Client: The target is polynucleotide kinase PNKP phosphatase domain-containing protein, shown here as: MKTIICDIDGTIFEYVKGGHYDLVYKNAKILPGVKEKFQEWEVKGCRIVLITGRRESVREVTERELRRNGIPFDMLIMGFADTGRVLINDINWKGKVKAHAVNMKRDEGFENINWEECEL

The starting antibody Fv, numbered sequentially along each chain, is: VH: EVQLAESGGGLVQPGGSLRLSCAASGFEFELYYMHWVRQVTGNGLEWVSTINLGGIIAYSDSVKGRFTVSRENAKNALFLQINGLRAGDTAVYYCARKPGTPRKPFDLWGRGTLVTVSS VL: DIQMTQSPSSLSASLGDRVTITCRASQTTFFPVNWYQQKPGKAPKLLIYGASSLQIGVPSRFSGSGSGTDFTLTISSLQPEDFATYYCQQYQNGLISTFGQGTRLEIK

Predicted complex (target, then binder):
């Protein structure tokens, strides 16, 4: 059972240019393999935290589109800076890494990711 | 009005079948997980089945292989086909919704429909 | 599989009493416990979600607490409308759910 921390735009949904308005985010387009992997994580009992640079003013449309596309999540944290994200975590007493990072190419979806390297 | 209404219960003999329905109104049905929960008269609640937004289904061990859940989002309807009925399946059957995220509570329940299996 | 055991199974109390109902999971999960109230002939009603969050419209005399395997529902000053059966609920994963066997709260 893992905690998944996952970006939205360019990762779950196809990246869309524009400001932070409901119209920009309406009818979001899910990327290949994403729905299937999130469903697998739900069945495994993973905790899912979504992070995004989207502002709080578009929370409702964002959550609606995630649900319409069958994307489960436990938390949605908005307003992240898009210049960089740093995850800091300890290693366990046996020296096993507890934090993994997957840096995918924008809009390519999940089909070409080796999830076994993250023990997923 | 936001509500769920179950139907299709009745009296059946052991080994028989029923098809339960749950009609939803007043909310966007496709955005909710749907559940069946049953209750033997005078006893506790027992979770029976879940169907999520992506059509993934889970059943309790007591009903696997005999019960089939389905949903028709265009009709705002949830269904439970119950086959091979036993005396232990006698209960009030509730439908319930959960917001389309995991770990949320069952925030709306129907009034239930009674299934009686008599020998 | 996770089993939820409630204590007590039945409880008699007077108006104004402080009442505590407990729920114990057979193993730790990362999923929060929810609490439901059910009156005779009625469907269950959500009281507490996420172990301690009060559902909108539920009186503030209800509170929930706990973590790990042990959870409590507290009614700080019992009112006539609180006589009902109470159920806890836990998730095994995003789909599978388990209820406690219930606690019947009766007037003394």

Consultant: All the structures and effects of sequence changes discussed here are computed predictions, not measurements.

Client: Does heavy-chain G54N favour binding or disfavour it?

Consultant: Neither, the prediction suggests. In CDR-H2, G54 only grazes target K35 and Q39. Asparagine rests against K35 and hydrogen-bonds to the target's G70 backbone, but with no evident benefit. The starting design remains the template.

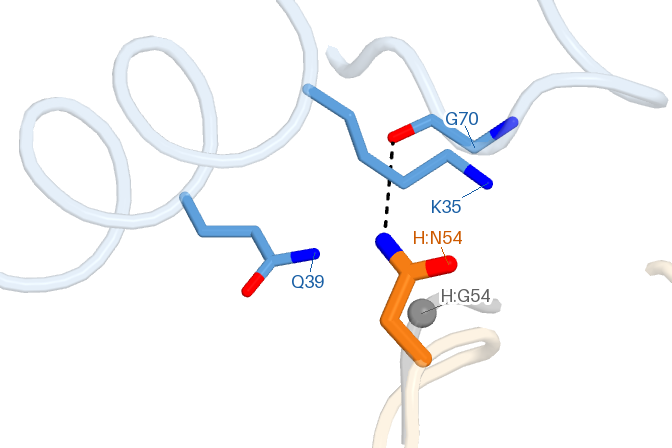
Heavy-chain G54N near target K35, Q39 and G70, with the old side chain gray, the new one orange and target residues blue. The close-ups each come from a single predicted structure, whose polar contacts are dashed; only those that persist from model to model count as bonds in the text.

Client: How does heavy-chain G100D with light-chain G94D compare with the template?

Consultant: It probably underperforms by a wide margin. G100 in CDR-H3 brushed target R67, and G94 in CDR-L3 made a backbone-to-backbone hydrogen bond with target E42. The variant has no reliable placement. Aspartate might be repelled by E42, or either loop might need glycine's flexibility.

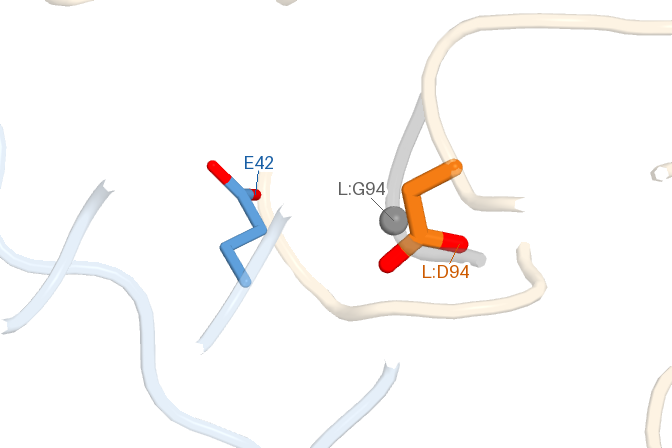
Light-chain G94D beside target E42.

Client: Would light-chain F30A bind the target better or worse?

Consultant: About the same, as modelled, so it isn't kept. Alanine at this CDR-L1 position still touches target M1, and its backbone gains a hydrogen bond to target R47. The phenyl ring seems dispensable.

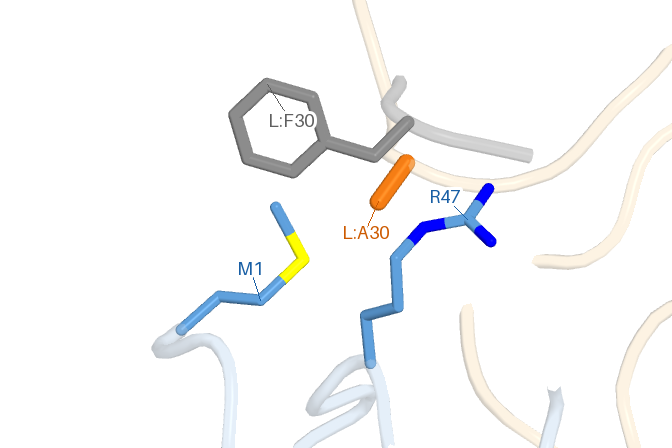
Light-chain F30A with target M1 and R47.

Client: Is heavy-chain T101F favourable or unfavourable?

Consultant: Favourable in the prediction, and this design becomes the template. In CDR-H3, threonine lay against target F73, whereas phenylalanine reaches both F73 and the helix residue R67. A broad aromatic ring plausibly suits this spot because it can cover another ring and the flank of an arginine together.

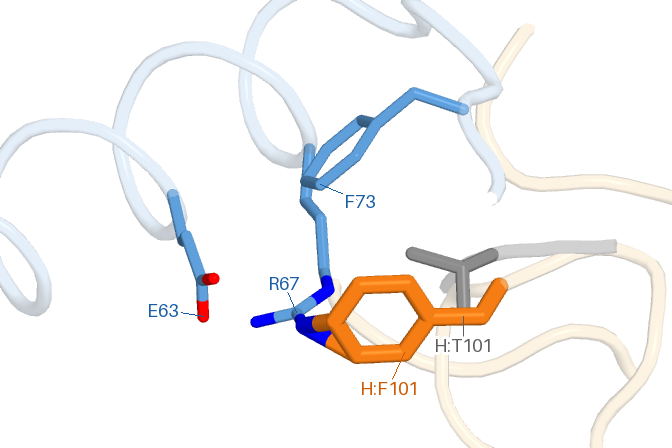
Heavy-chain T101F among target E63, R67 and F73.

Client: Evaluate light-chain G94N against the new template.

Consultant: It probably falls far short. Asparagine presses on target E42, which glycine now only skims, but other contacts go. Heavy-chain R103 loses its hydrogen bond to the target's C46 backbone, light-chain F31 leaves target G45, and light-chain N93 stops packing against target V43. A side chain here may push the neighbouring loops out of place.

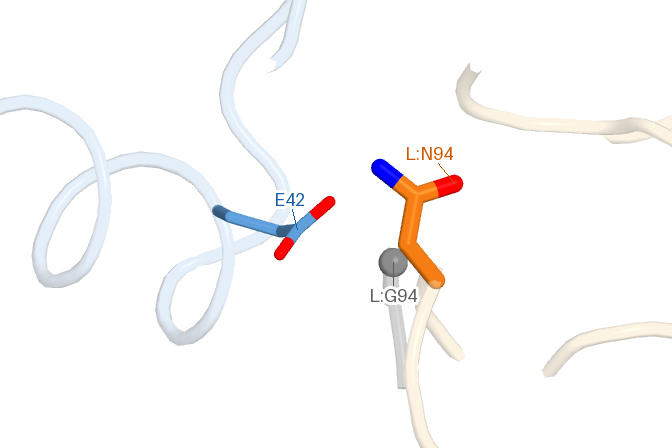
Light-chain G94N next to target E42.

Client: Would heavy-chain L31H/L53F bind better or worse?

Consultant: Much worse, by prediction. L31 in CDR-H1 and L53 in CDR-H2 both rested on target R67, and the variant finds no convincing pose. Rigid rings may fit around that arginine less well than leucines do, though neither change can be singled out.

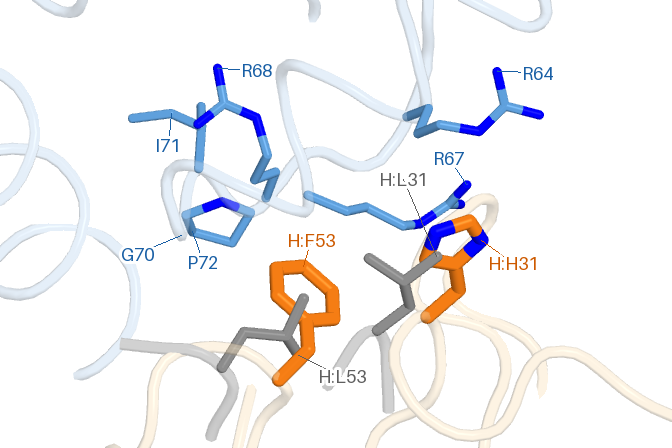
Heavy-chain L31H/L53F with target R64, R67, R68 and P72.

Client: Does heavy-chain L31I/Y33R help or hurt binding?

Consultant: It is predicted to hurt badly. L31 lay against target R67, while Y33, also in CDR-H1, both packed against and hydrogen-bonded to target E42. With no dependable pose for the variant, the contacts can't say which replacement matters.

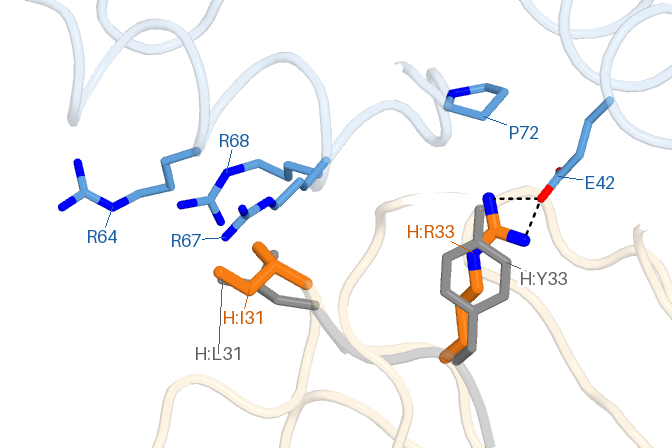
Heavy-chain L31I/Y33R with target E42, R64, R67 and R68.

Client: How does heavy-chain A58I with light-chain F30Y measure up?

Consultant: It probably outperforms the template, and both changes are carried forward. Position 58 in CDR-H2 has no consistent target contact before or after. Tyrosine keeps what F30 has in the template: packing on target M1 and a backbone hydrogen bond to target R47. Elsewhere, light-chain L95 gains contact with target V43, and heavy-chain P102 leaves target P72. These shifts don't clearly explain the gain or assign it to either change.

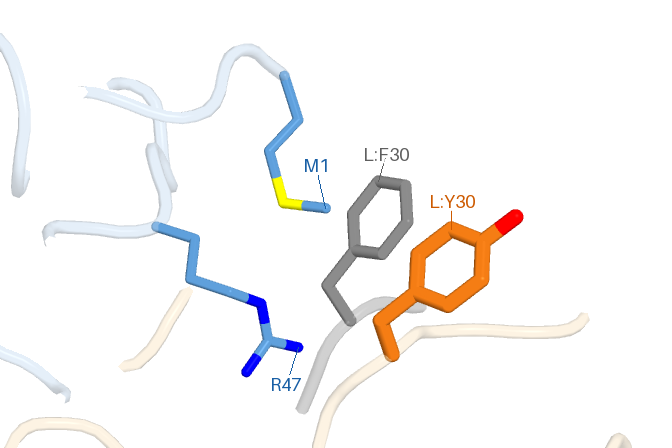
Light-chain F30Y with target M1 and R47.

Client: Would heavy-chain G54Y with light-chain L95H bind better or worse than that?

Consultant: The model says far worse. The G54 backbone hydrogen-bonded to target Q39, and L95 in CDR-L3 covered target E42 and V43. The variant has no trustworthy placement. Tyrosine may crowd the target, or histidine may be too polar a partner for valine.

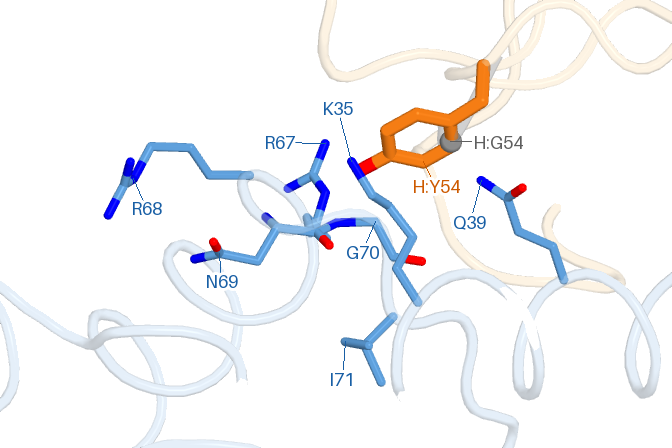
Heavy-chain G54Y near target K35, Q39, R68 and G70.

Client: Does heavy-chain G100R favour binding or disfavour it?

Consultant: It strongly disfavours predicted binding. The glycine backbone hydrogen-bonded to target R67, and arginine leaves no credible pose. Positive charge beside R67 could be unwelcome, but the design containing aspartate here also fared poorly, so limited room or a need for flexibility may matter more.

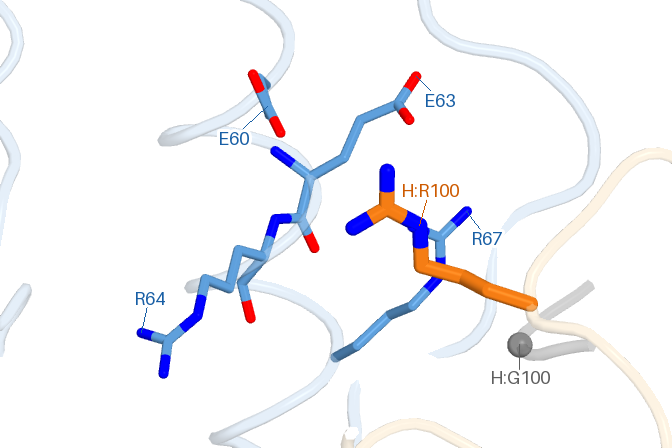
Heavy-chain G100R, laid onto the template's pose, near target E60, E63, R64 and R67.

Client: Evaluate heavy-chain L53R against the template.

Consultant: It probably does far worse. Leucine provided an uncharged surface against target R67, and the variant doesn't settle into a clear pose. Replacing that packing with a like charge is a plausible cause.

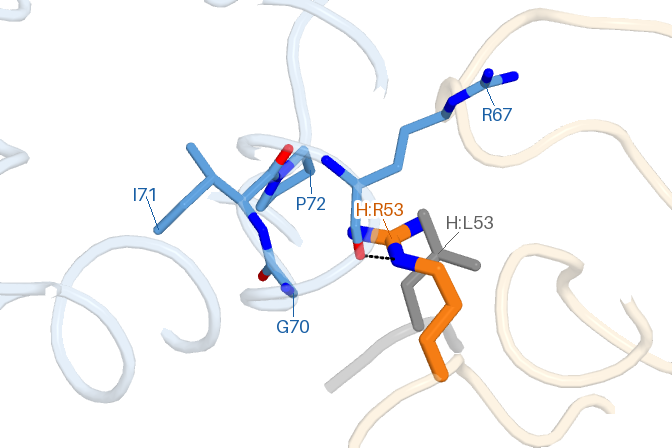
Heavy-chain L53R with target R67, G70, I71 and P72.

Client: Would heavy-chain Y33R alone bind better or worse?

Consultant: Far worse, as computed. Arginine forms a salt bridge with target E42, replacing tyrosine's hydrogen bond and packing. Light-chain G94 regains its backbone bond to E42, while heavy-chain G100 loses its bond to target R67. Complementary charge apparently can't substitute for the ring's fit, and this change could also account for the L31I/Y33R result.

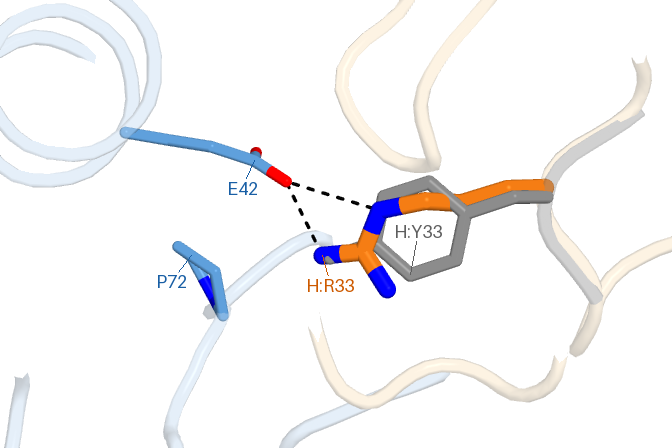
Heavy-chain Y33R with target E42 and P72.

Client: Is heavy-chain L53E favourable or unfavourable?

Consultant: Very unfavourable in the prediction. Despite its opposite charge, glutamate hardly meets target R67, where leucine packed. Heavy-chain G54 gains a backbone bond to target K35, but light-chain L95 loses target V43. Since both charges fare badly at 53, nonpolar packing seems to be what counts.

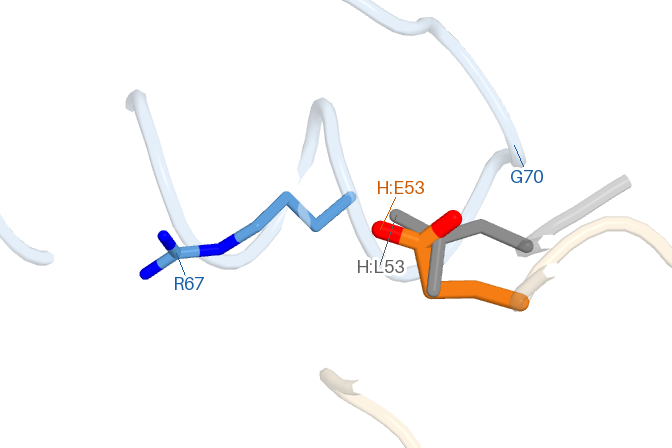
Heavy-chain L53E with target R67 and G70.

Client: How does heavy-chain Y33L compare with the template?

Consultant: It probably underperforms, though less severely than Y33R. Leucine can't make tyrosine's hydrogen bond and scarcely reaches target E42. Heavy-chain L31 gains a backbone bond to target R67 as heavy-chain G100 loses one, and heavy-chain P102 returns to target P72. Together, the replacements suggest that E42 is best met by a ring with a hydroxyl.

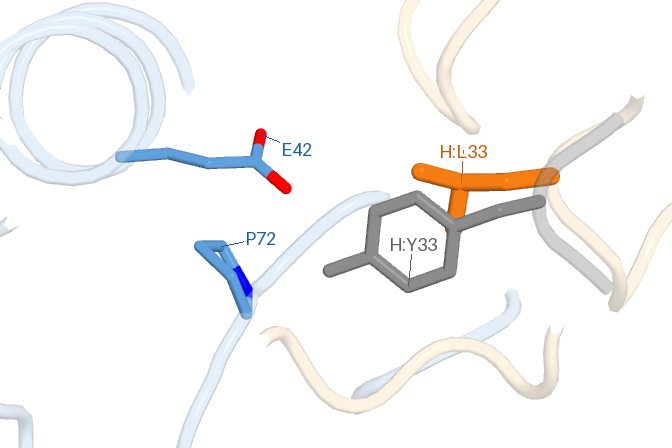
Heavy-chain Y33L with target E42 and P72.

Client: Would heavy-chain G54K bind better or worse?

Consultant: It is expected to bind much worse. Glycine offered a backbone bond to target Q39, and lysine yields no reliable pose. Asparagine was tolerated in the starting design, so glycine may not be essential. Lysine's length, or its charge near target K35, is a likelier problem.

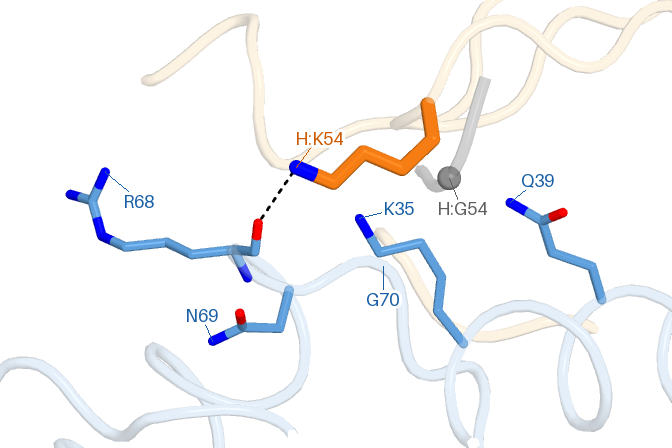
Heavy-chain G54K near target K35, Q39, R68 and G70.

Client: Does heavy-chain L53Y/F101L help or hurt binding?

Consultant: It hurts, according to the prediction. Tyrosine keeps leucine's contact with target R67, spreads over target G70, I71 and P72, and hydrogen-bonds to the I71 backbone. Heavy-chain G54 also gains a backbone bond to target K35. At 101, leucine keeps target F73 but trades R67 for target D74. Losing the ring on R67 may outweigh the added contacts, although tyrosine could itself be costly.

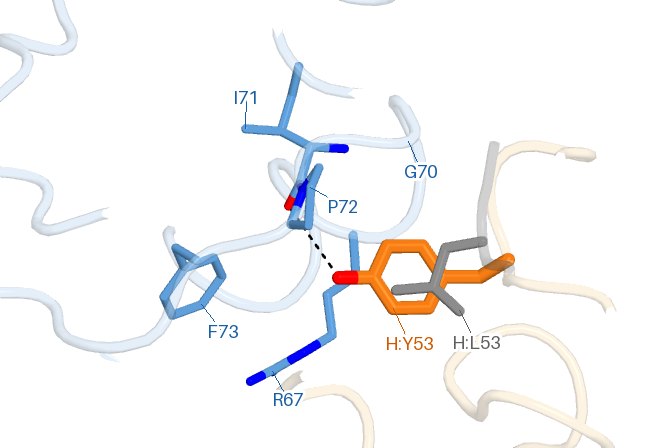
Heavy-chain L53Y with target R67, G70, I71, P72 and F73.

Client: Evaluate heavy-chain I56V with light-chain Y30R against the template.

Consultant: It probably underperforms. In CDR-H2, valine still packs against target Q39, as isoleucine did. Arginine keeps tyrosine's contact with target M1 and backbone bond to target R47, and adds a hydrogen bond to the target's G45 backbone. However, it puts positive charge near R47, and heavy-chain R103 stops packing there. Repulsion is plausible, but the smaller valine may contribute.

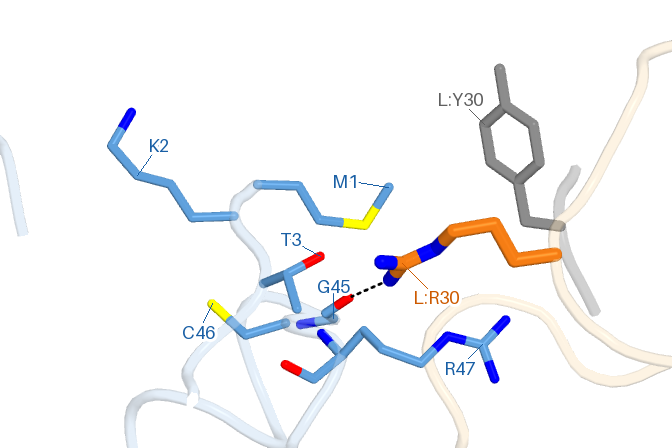
Light-chain Y30R with target M1, G45, C46 and R47.

Client: Which design is best overall?

Consultant: The one carrying heavy-chain A58I/T101F and light-chain F30Y. It is predicted to bind far better than the start, with moderate confidence in the interface.

Its sequence is: VH: EVQLAESGGGLVQPGGSLRLSCAASGFEFELYYMHWVRQVTGNGLEWVSTINLGGIIIYSDSVKGRFTVSRENAKNALFLQINGLRAGDTAVYYCARKPGFPRKPFDLWGRGTLVTVSS VL: DIQMTQSPSSLSASLGDRVTITCRASQTTYFPVNWYQQKPGKAPKLLIYGASSLQIGVPSRFSGSGSGTDFTLTISSLQPEDFATYYCQQYQNGLISTFGQGTRLEIK

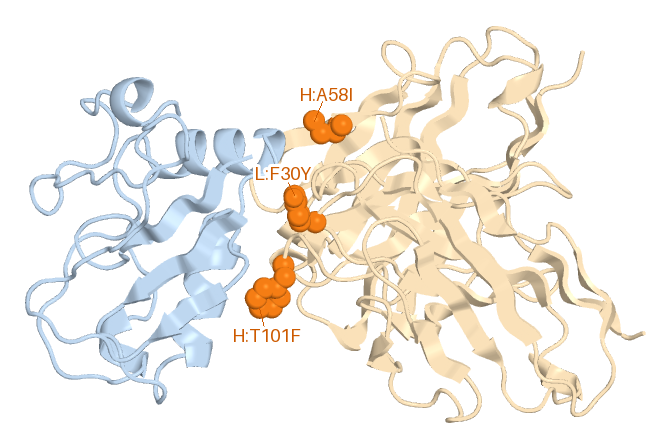
The final complex, with the target pale blue, the binder pale orange and side chains that differ from the start as orange spheres.

Client: What does this target want from a binder?

Consultant: The predictions favour uncharged packing around target R67 and F73, from an aromatic ring at heavy-chain 101 and leucine at heavy-chain 53. At target E42 they favour heavy-chain Y33, which supplies both packing and a hydrogen bond. Glycine looks safest at heavy-chain 100 and light-chain 94, and heavy-chain 54 should stay small. Light-chain 30, by target M1, accepts alanine or an aromatic ring.

The best model also has heavy-chain E28, E30 and R103 forming salt bridges with target R64, R68 and D74 respectively, and light-chain L95 covering target V43, though none of these was changed alone.

The predictions argue against charge at heavy-chain 53, lysine at heavy-chain 54, arginine at heavy-chain 33 or 100, and possibly positive charge at light-chain 30. They give little reason to trade well-fitted packing for an extra hydrogen bond or salt bridge.